Mutating a minibinder against a colicin D immunity protein domain

The target is the Colicin D immunity protein domain-containing protein from Burkholderiaceae, possibly just one domain of it.

Target sequence: MSSRYTKADLTILVERFASRGISAVAFERAYMATWRACRDNGQLQDAPATDQRYFDAVFCAVDNYCSDPELRDEGEFDDQMLLGEIFKINSQWGAS

Starting binder sequence: DELEEAKELYREIKELLKEIIEAGAFDEYMDLREEFKDIIRSGKGPRDLVKEFKELLKKIKEILEELR

Here is the predicted structure of the unmutated complex.
Amino acid sequence: MSSRYTKADLTILVERFASRGISAVAFERAYMATWRACRDNGQLQDAPATDQRYFDAVFCAVDNYCSDPELRDEGEFDDQMLLGEIFKINSQWGAS
Amino acid sequence: DELEEAKELYREIKELLKEIIEAGAFDEYMDLREEFKDIIRSGKGPRDLVKEFKELLKKIKEILEELR
């Protein structure tokens, strides 16, 4: 329906995941799709540099997530590690 | 062992996807990553994972060749 995603939609997804309102696998799928849509419509490049670094940090965390415990490689995140990484990122940004 | 083969293919796909994004082909990266993650999320057993990963790996190699 909507192709006019904004950076607020990325923030909402992170908040939903951090509050355990959506699963890690649902967050992975939604965040990456929304991130791409925001890039394609210019929302990311128009954002302040600090916002860009935040969403990039979340992107990297999500990109390191693997939903399948049998395939997951050493150093990749499971569901709880991804949640912990999001908390870490949010704490670092909140401290600035 | 089919699970071990699937894991090896999984790692190879990750490495080649890294080459795609390092080549600046971000749209191709996101498309291929989605295909990769769809296979992973499918819940298929090791035998089917090997088959699907081999098909995806072939596609990634063809795209890399085109980027050269």
């Amino acid at each position: 329906m909507s192709s006019r995603y904004t950076k607020a939609d990325l923030t909402i997804l992170v908040e939903r995941f951090a509050s355990r309102g959506i699963s890690a696998v649902a967050f992975e799928r939604a965040y990456m799709a929304t991130w791409r849509a925001c890039r394609d419509n210019g929302q990311l490049q128009d954002a302040p540099a600090t916002d860009q670094r935040y969403f990039d940090a979340v992107f990297c965390a999500v990109d390191n997530y693997c939903s399948d415990p049998e395939l997951r490689d050493e150093g990749e995140f499971d569901d709880q590690m991804l949640l912990g990484e999001i908390f870490k990122i949010n704490s670092q940004w909140g401290a600035s | 062992d089919e699970l071990e083969e699937a894991k090896e293919l999984y790692r190879e796909i990750k490495e080649l996807l890294k080459e795609i994004i390092e080549a600046g082909a971000f749209d191709e990266y996101m498309d291929l990553r989605e295909e990769f993650k769809d296979i992973i999320r499918s819940g298929k057993g090791p035998r089917d994972l090997v088959k699907e990963f081999k098909e995806l790996l072939k596609k990634i190699k063809e795209i890399l060749e085109e980027l050269r």

All structures and binding outcomes here are computed predictions, not laboratory measurements.

Step 1. Would you keep or drop a variant of the starting binder, our initial working design, that carries L3F, K7M and K14E?

Prediction: Drop it; binding suffers badly. In the binder's first helix, L3 rests against target E70, K7 grazes E70 and L71, and K14 forms salt bridges with D73 and E76. The variant has no reliable pose, so its contacts are unknown. Putting glutamate beside the acidic D73 and E76 is a plausible cause, though the mutations are not tested separately.

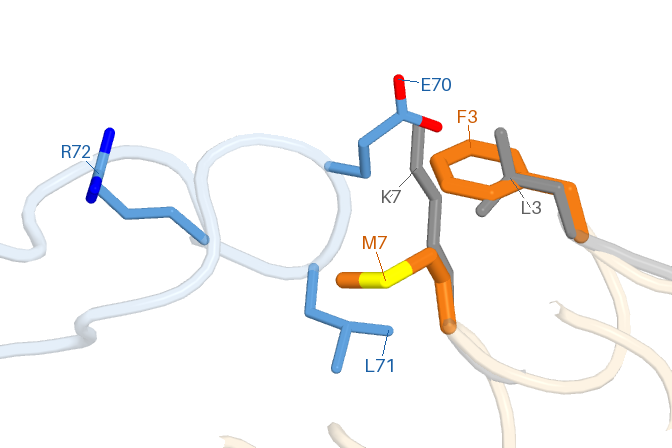
L3F and K7M near target E70, L71 and R72, with the variant laid onto the earlier pose, old side chains in gray, new ones in orange and target residues in blue. Here and below, any dashes link polar atoms that lie close in one sampled model; the text goes by what most predictions agree on, which may be fewer bonds.

Step 2. Is predicted binding better after R11V, Y29F and F53D, or not?

Prediction: Not. It's far worse. Valine in the first helix gives up R11's salt bridge to target D73, and phenylalanine in the second lacks the hydroxyl that bonded Y29 to target D63. In the third helix, aspartate abandons F53's contact with target L71, and binder L49 loses that leucine too. Any of these losses could contribute.

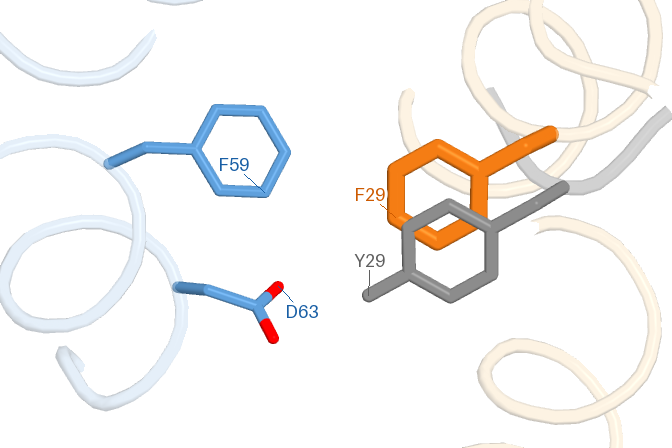
Y29F beside target F59 and D63.

Step 3. Is the variant with A6S, K14A and F26Y predicted to strengthen or weaken binding?

Prediction: It weakens it. Position 6 only brushes target L71, before and after. Alanine at 14 cannot pair with target D73 and E76. In the second helix, F26 lay against target W35, R39 and F59, whereas the more polar tyrosine just skims R39. Lost charge pairing and lost packing are both likely costs.

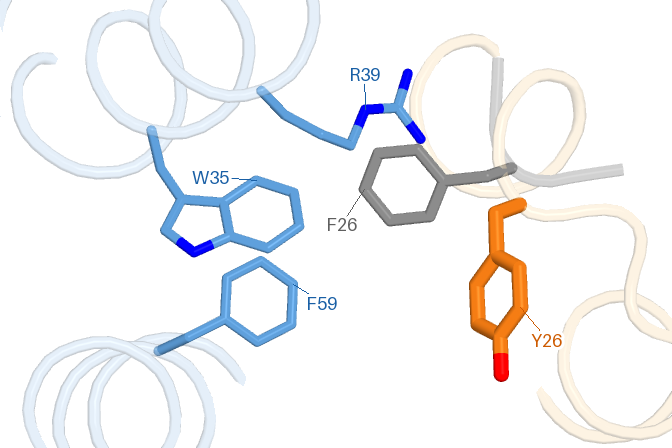
F26Y with target W35, R39 and F59.

Step 4. Y29R, R33Y and R41T: keep or toss, for predicted binding?

Prediction: Toss; binding worsens. Along the binder's second helix, arginine at 29 turns a hydrogen bond to target D63 into a salt bridge. Tyrosine at 33 still touches target M32, but trades salt bridges with E28 and D63 for a hydrogen bond to E28. Threonine at 41 loses R41's bridge to E28 and hardly reaches target V25 and R29. The new contacts apparently fail to compensate.

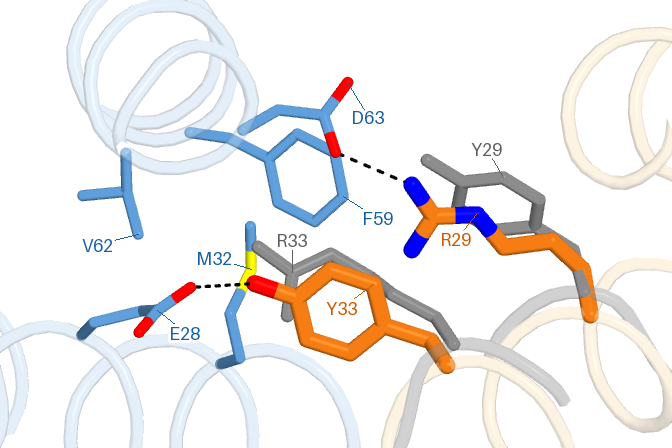
R33Y and Y29R among target E28, M32, F59, V62 and D63.

Step 5. Would you keep the K14R, D27T and R33E variant or drop it?

Prediction: Drop it; binding suffers. Arginine at 14 holds target E76 but lets go of D73. In the second helix, threonine loses D27's salt bridges to target R36 and R39, and glutamate at 33 sets a negative charge beside target D63, which R33 used to attract. Poorer charge matching is the likely explanation.

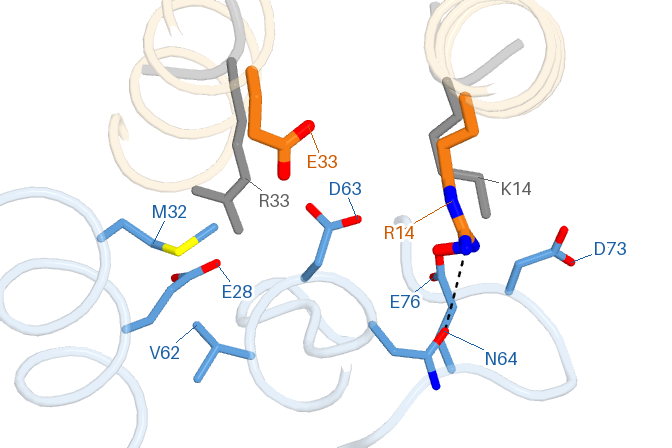
K14R and R33E with target E28, M32, D63, D73 and E76.

Step 6. Is predicted binding better after K7R, F26L and I40V, or not?

Prediction: Better, yes. Where K7 made only glancing contact, arginine pairs with target E70, hydrogen-bonds to its backbone and lies against L71. Leucine at 26 keeps target W35 and R39 but not F59, while binder M30 gains W35. Valine at 40, in the second helix, touches target L71 as isoleucine did. The arginine's reach is an appealing explanation, but it is not isolated. All three mutations enter the working design.

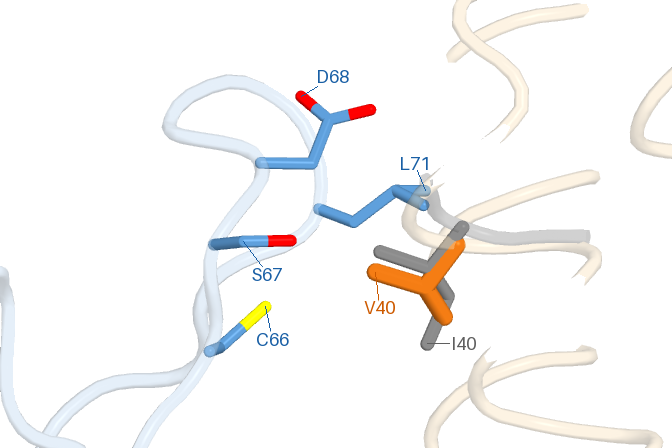
I40V next to target C66, S67, D68 and L71.

Step 7. Are L26Y, D27E and R41D together predicted to strengthen or weaken binding?

Prediction: They weaken it. Tyrosine at 26 retains leucine's contacts with target W35 and R39. The longer glutamate at 27 keeps the salt bridge to target R36, but loses R39 and the backbone hydrogen bond to R36. Aspartate at 41 pairs with target R29 and bonds to S67, yet now faces the like charge of E28 and leaves V25. That exchange may be a poor one.

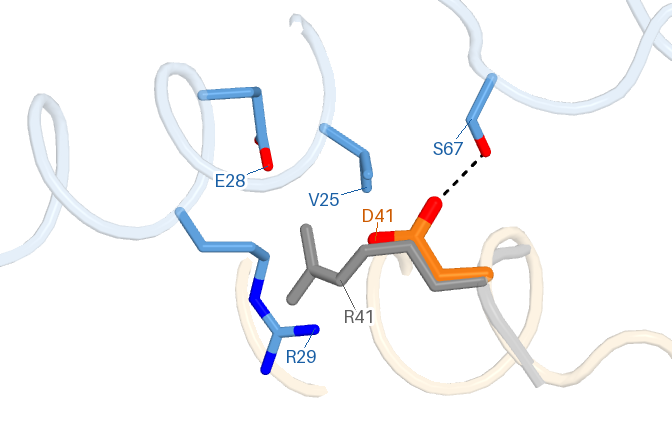
R41D among target V25, E28, R29 and S67.

Step 8. R33K, F36L and I60V: keep or toss, for predicted binding?

Prediction: Keep; binding improves. R33 divided itself among target E28, M32 and D63, whereas lysine concentrates on D63, with a salt bridge and a hydrogen bond to its backbone. Binder Y29 now also leans on D63. Binder positions 36 and 60, in the second and third helices, have no lasting target contact before or after, though they might alter how the helices fit together. The credit is shared, and the working design takes all three.

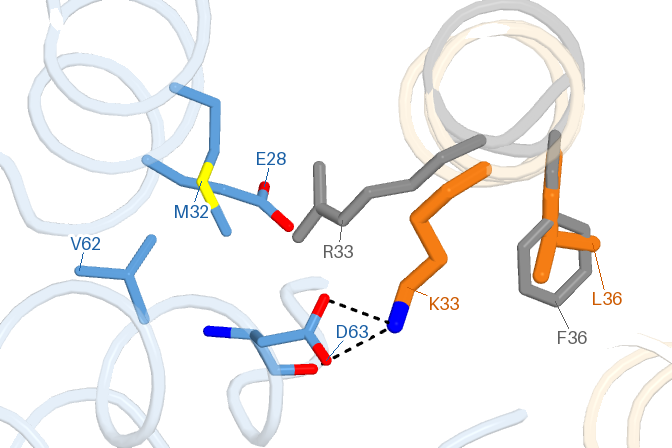
R33K and F36L with target E28, M32, V62 and D63.

Step 9. Would you keep the L3Q, A6I and Y10L variant or drop it?

Prediction: Drop it; binding suffers greatly. Glutamine at 3 loosens the contact with target E70, and isoleucine at 6 reaches L71 no better than alanine. Y10 spanned target C66, L71 and E76 and hydrogen-bonded to E76; leucine, with no ring or hydroxyl, keeps only L71. Binder R7, R11 and K14 also lose packing, suggesting that the first helix sits less snugly.

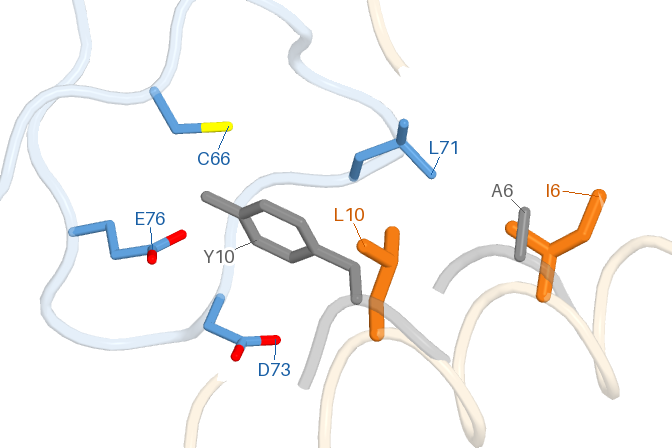
Y10L and A6I near target C66, L71, D73 and E76.

Step 10. Is predicted binding better after K18Q, L26M and L49K, or not?

Prediction: Not better; about unchanged. Position 18, in the first helix, stays clear of the target. Methionine at 26 keeps target W35 and exchanges R39 for F59. Lysine at 49, in the third helix, swaps packing on target L71 for a salt bridge to D68. These look like even trades, and the working design stays as it is.

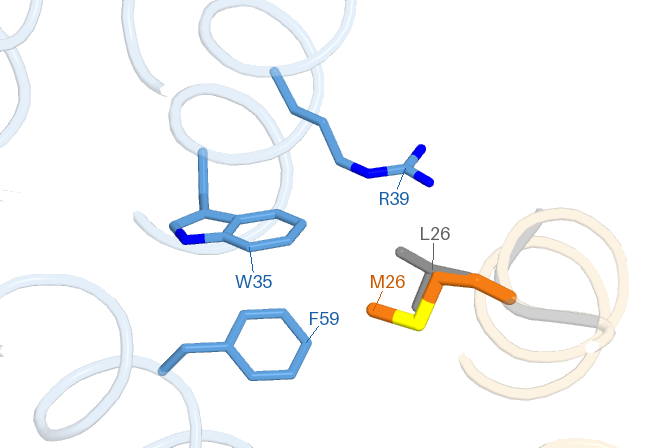
L26M with target W35, R39 and F59.

Step 11. Is the variant with D27P, M30V and E66A predicted to strengthen or weaken binding?

Prediction: It weakens it. Proline at 27 has no charge to offer target R36 and R39, loses the backbone hydrogen bond to R36 and may strain the helix. Valine at 30 keeps target W35 and R36 but falls short of F59, which methionine reached. Binder position 66, in the third helix, makes no stable contact either way.

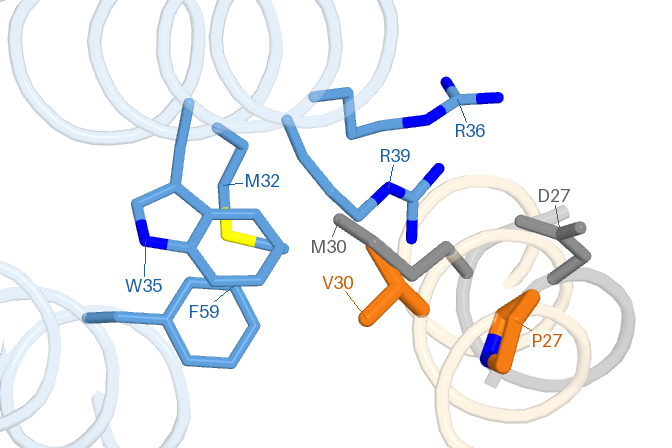
M30V and D27P beside target M32, W35, R36, R39 and F59.

Step 12. L26M, D27P and L49K: keep or toss, for predicted binding?

Prediction: Toss; binding worsens sharply. Proline again gives up D27's hold on target R36 and R39. Methionine at 26 now touches only R39, and lysine at 49 again leaves target L71 for D68. Since L26M and L49K were tolerated in step 10, alongside a mutation away from the interface, D27P is the likeliest cause.

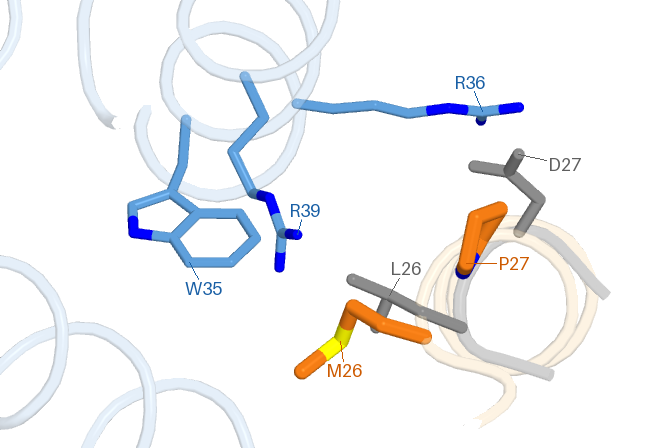
D27P and L26M with target W35, R36 and R39.

Step 13. Would you keep the E19K, M30V and S42T variant or drop it?

Prediction: Either way; binding hardly shifts. Binder positions 19 and 42 remain out of contact, and valine at 30 touches target R36 and F59 but not W35. Binder D27 loses its bonds to R36, perhaps offset as binder D31 pairs with target R39 and binder R11 with target D73. Valine's tolerance here points further toward proline as the trouble in step 11. The working design is unchanged.

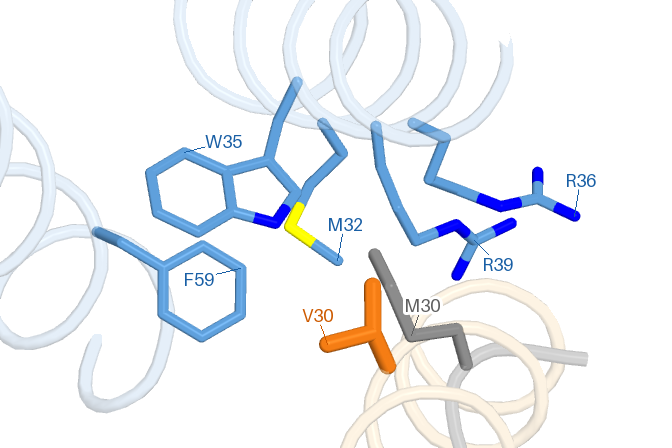
M30V among target M32, W35, R36, R39 and F59.

Step 14. Is predicted binding better after K33R, E34Q and V40F, or not?

Prediction: Not. It's much worse. Arginine at 33 regains target E28 while holding D63, and position 34 remains marginal. Phenylalanine at 40 adds target D68 to valine's contact with L71. Meanwhile binder L3 and R7 lose contacts with target E70, and Y10 loses its hydrogen bond to E76. Arginine served at 33 in earlier working designs, so the bulky ring is a suspect, perhaps displacing this target loop.

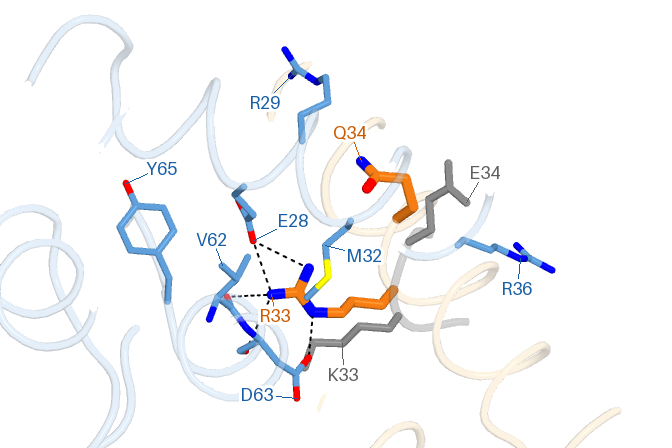
K33R and E34Q with target E28, R29, R36, V62 and D63.

Step 15. Are L26Q, M30K and L49M together predicted to strengthen or weaken binding?

Prediction: They weaken it considerably. Glutamine at 26 loses leucine's packing on target W35 and R39. Lysine at 30 still touches W35 and F59 but leaves target R36, and binder D27 also loses its bonds to that arginine. Methionine at 49 preserves the contact with target L71. Polar and positive side chains probably suit this aromatic, arginine-lined patch poorly.

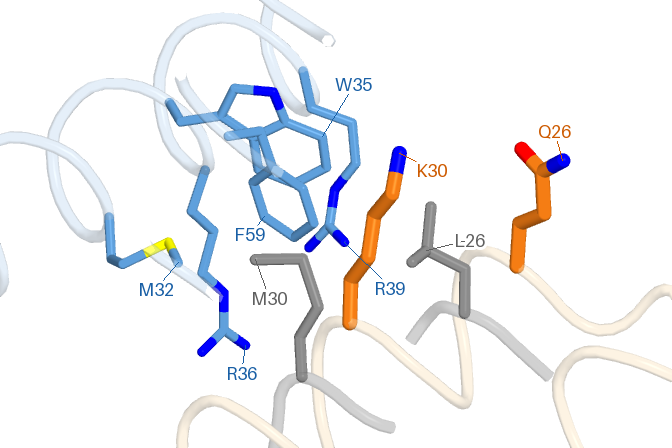
M30K and L26Q near target M32, W35, R36, R39 and F59.

Step 16. Y29F, D31E and R41N: keep or toss, for predicted binding?

Prediction: Toss; binding worsens greatly. Phenylalanine at 29 leaves target D63 for F59. Glutamate at 31 scarcely meets target R36, and binder D27 also loses its salt bridge there, although binder E34 gains one. Asparagine at 41 hydrogen-bonds to target E28 and S67, in place of arginine's salt bridge and packing. The second helix seems to loosen at several points.

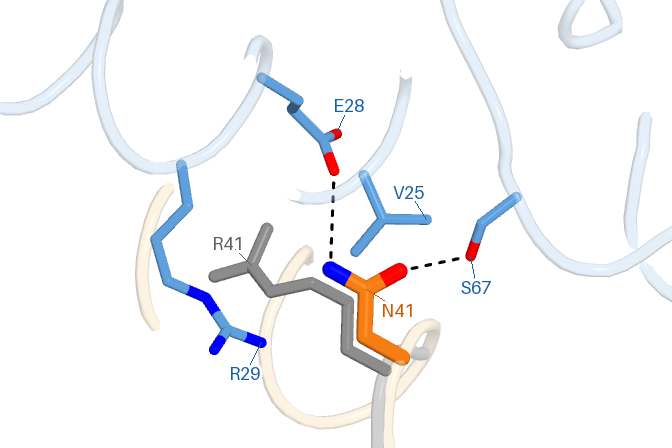
R41N with target V25, E28, R29 and S67.

Step 17. Would you keep the R7P, Y10E and M30L variant or drop it?

Prediction: Drop it; binding suffers severely. No dependable pose emerges, so the new contacts cannot be read. Proline may disrupt the first helix as well as removing R7's grip on target E70 and L71, and glutamate at 10 would put negative charge by target E76. The effect of leucine replacing M30 against target W35, R36 and F59 cannot be separated from these.

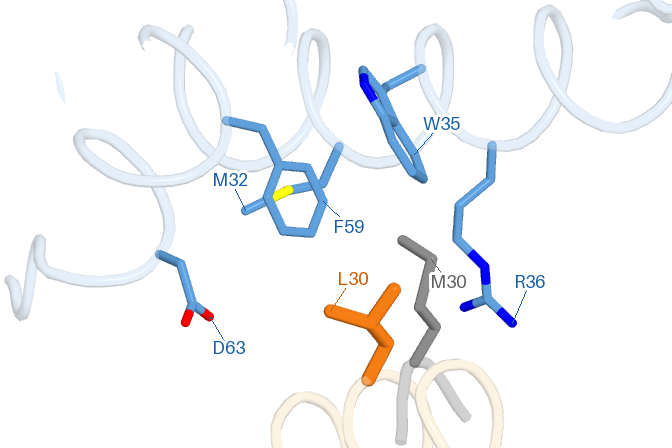
M30L beside target M32, W35, R36, F59 and D63.

The best design overall comes from step 8 and carries K7R, F26L, R33K, F36L, I40V and I60V. It is predicted to bind far better than the start, with a confidently modelled interface.

Final binder sequence: DELEEARELYREIKELLKEIIEAGALDEYMDLKEELKDIVRSGKGPRDLVKEFKELLKKVKEILEELR

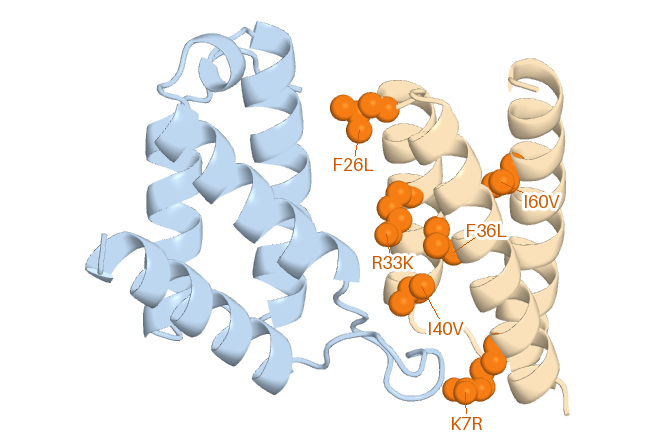
The whole final complex, with the target in pale blue, the binder in pale orange and side chains that differ from the start as orange spheres.

What does this target want from a binder? Because mutations came in groups, individual preferences are inferences. Along the target's acidic loop of E70, D73 and E76, the predictions favor positive side chains at binder positions 7, 11 and 14, with tyrosine at 10 for both packing and hydrogen bonding. Target L71 is best met by a compact hydrophobic residue at 40 and an aromatic one at 53, while 49 tolerates lysine.

On the second helix, the predictions favor nonpolar side chains at 26 and 30 against target W35 and F59, with aspartates at 27 and 31 for the neighboring arginines. They favor tyrosine at 29 and lysine at 33 for target D63, and the positive K37 and R41 for target E28.

They disfavor negative charge at binder positions 10, 14, 33, 41 or 53, proline at 7 or 27, polar replacements at 26 and 30, a bulky ring at 40, and loss of the tyrosine hydroxyl at 10 or 29.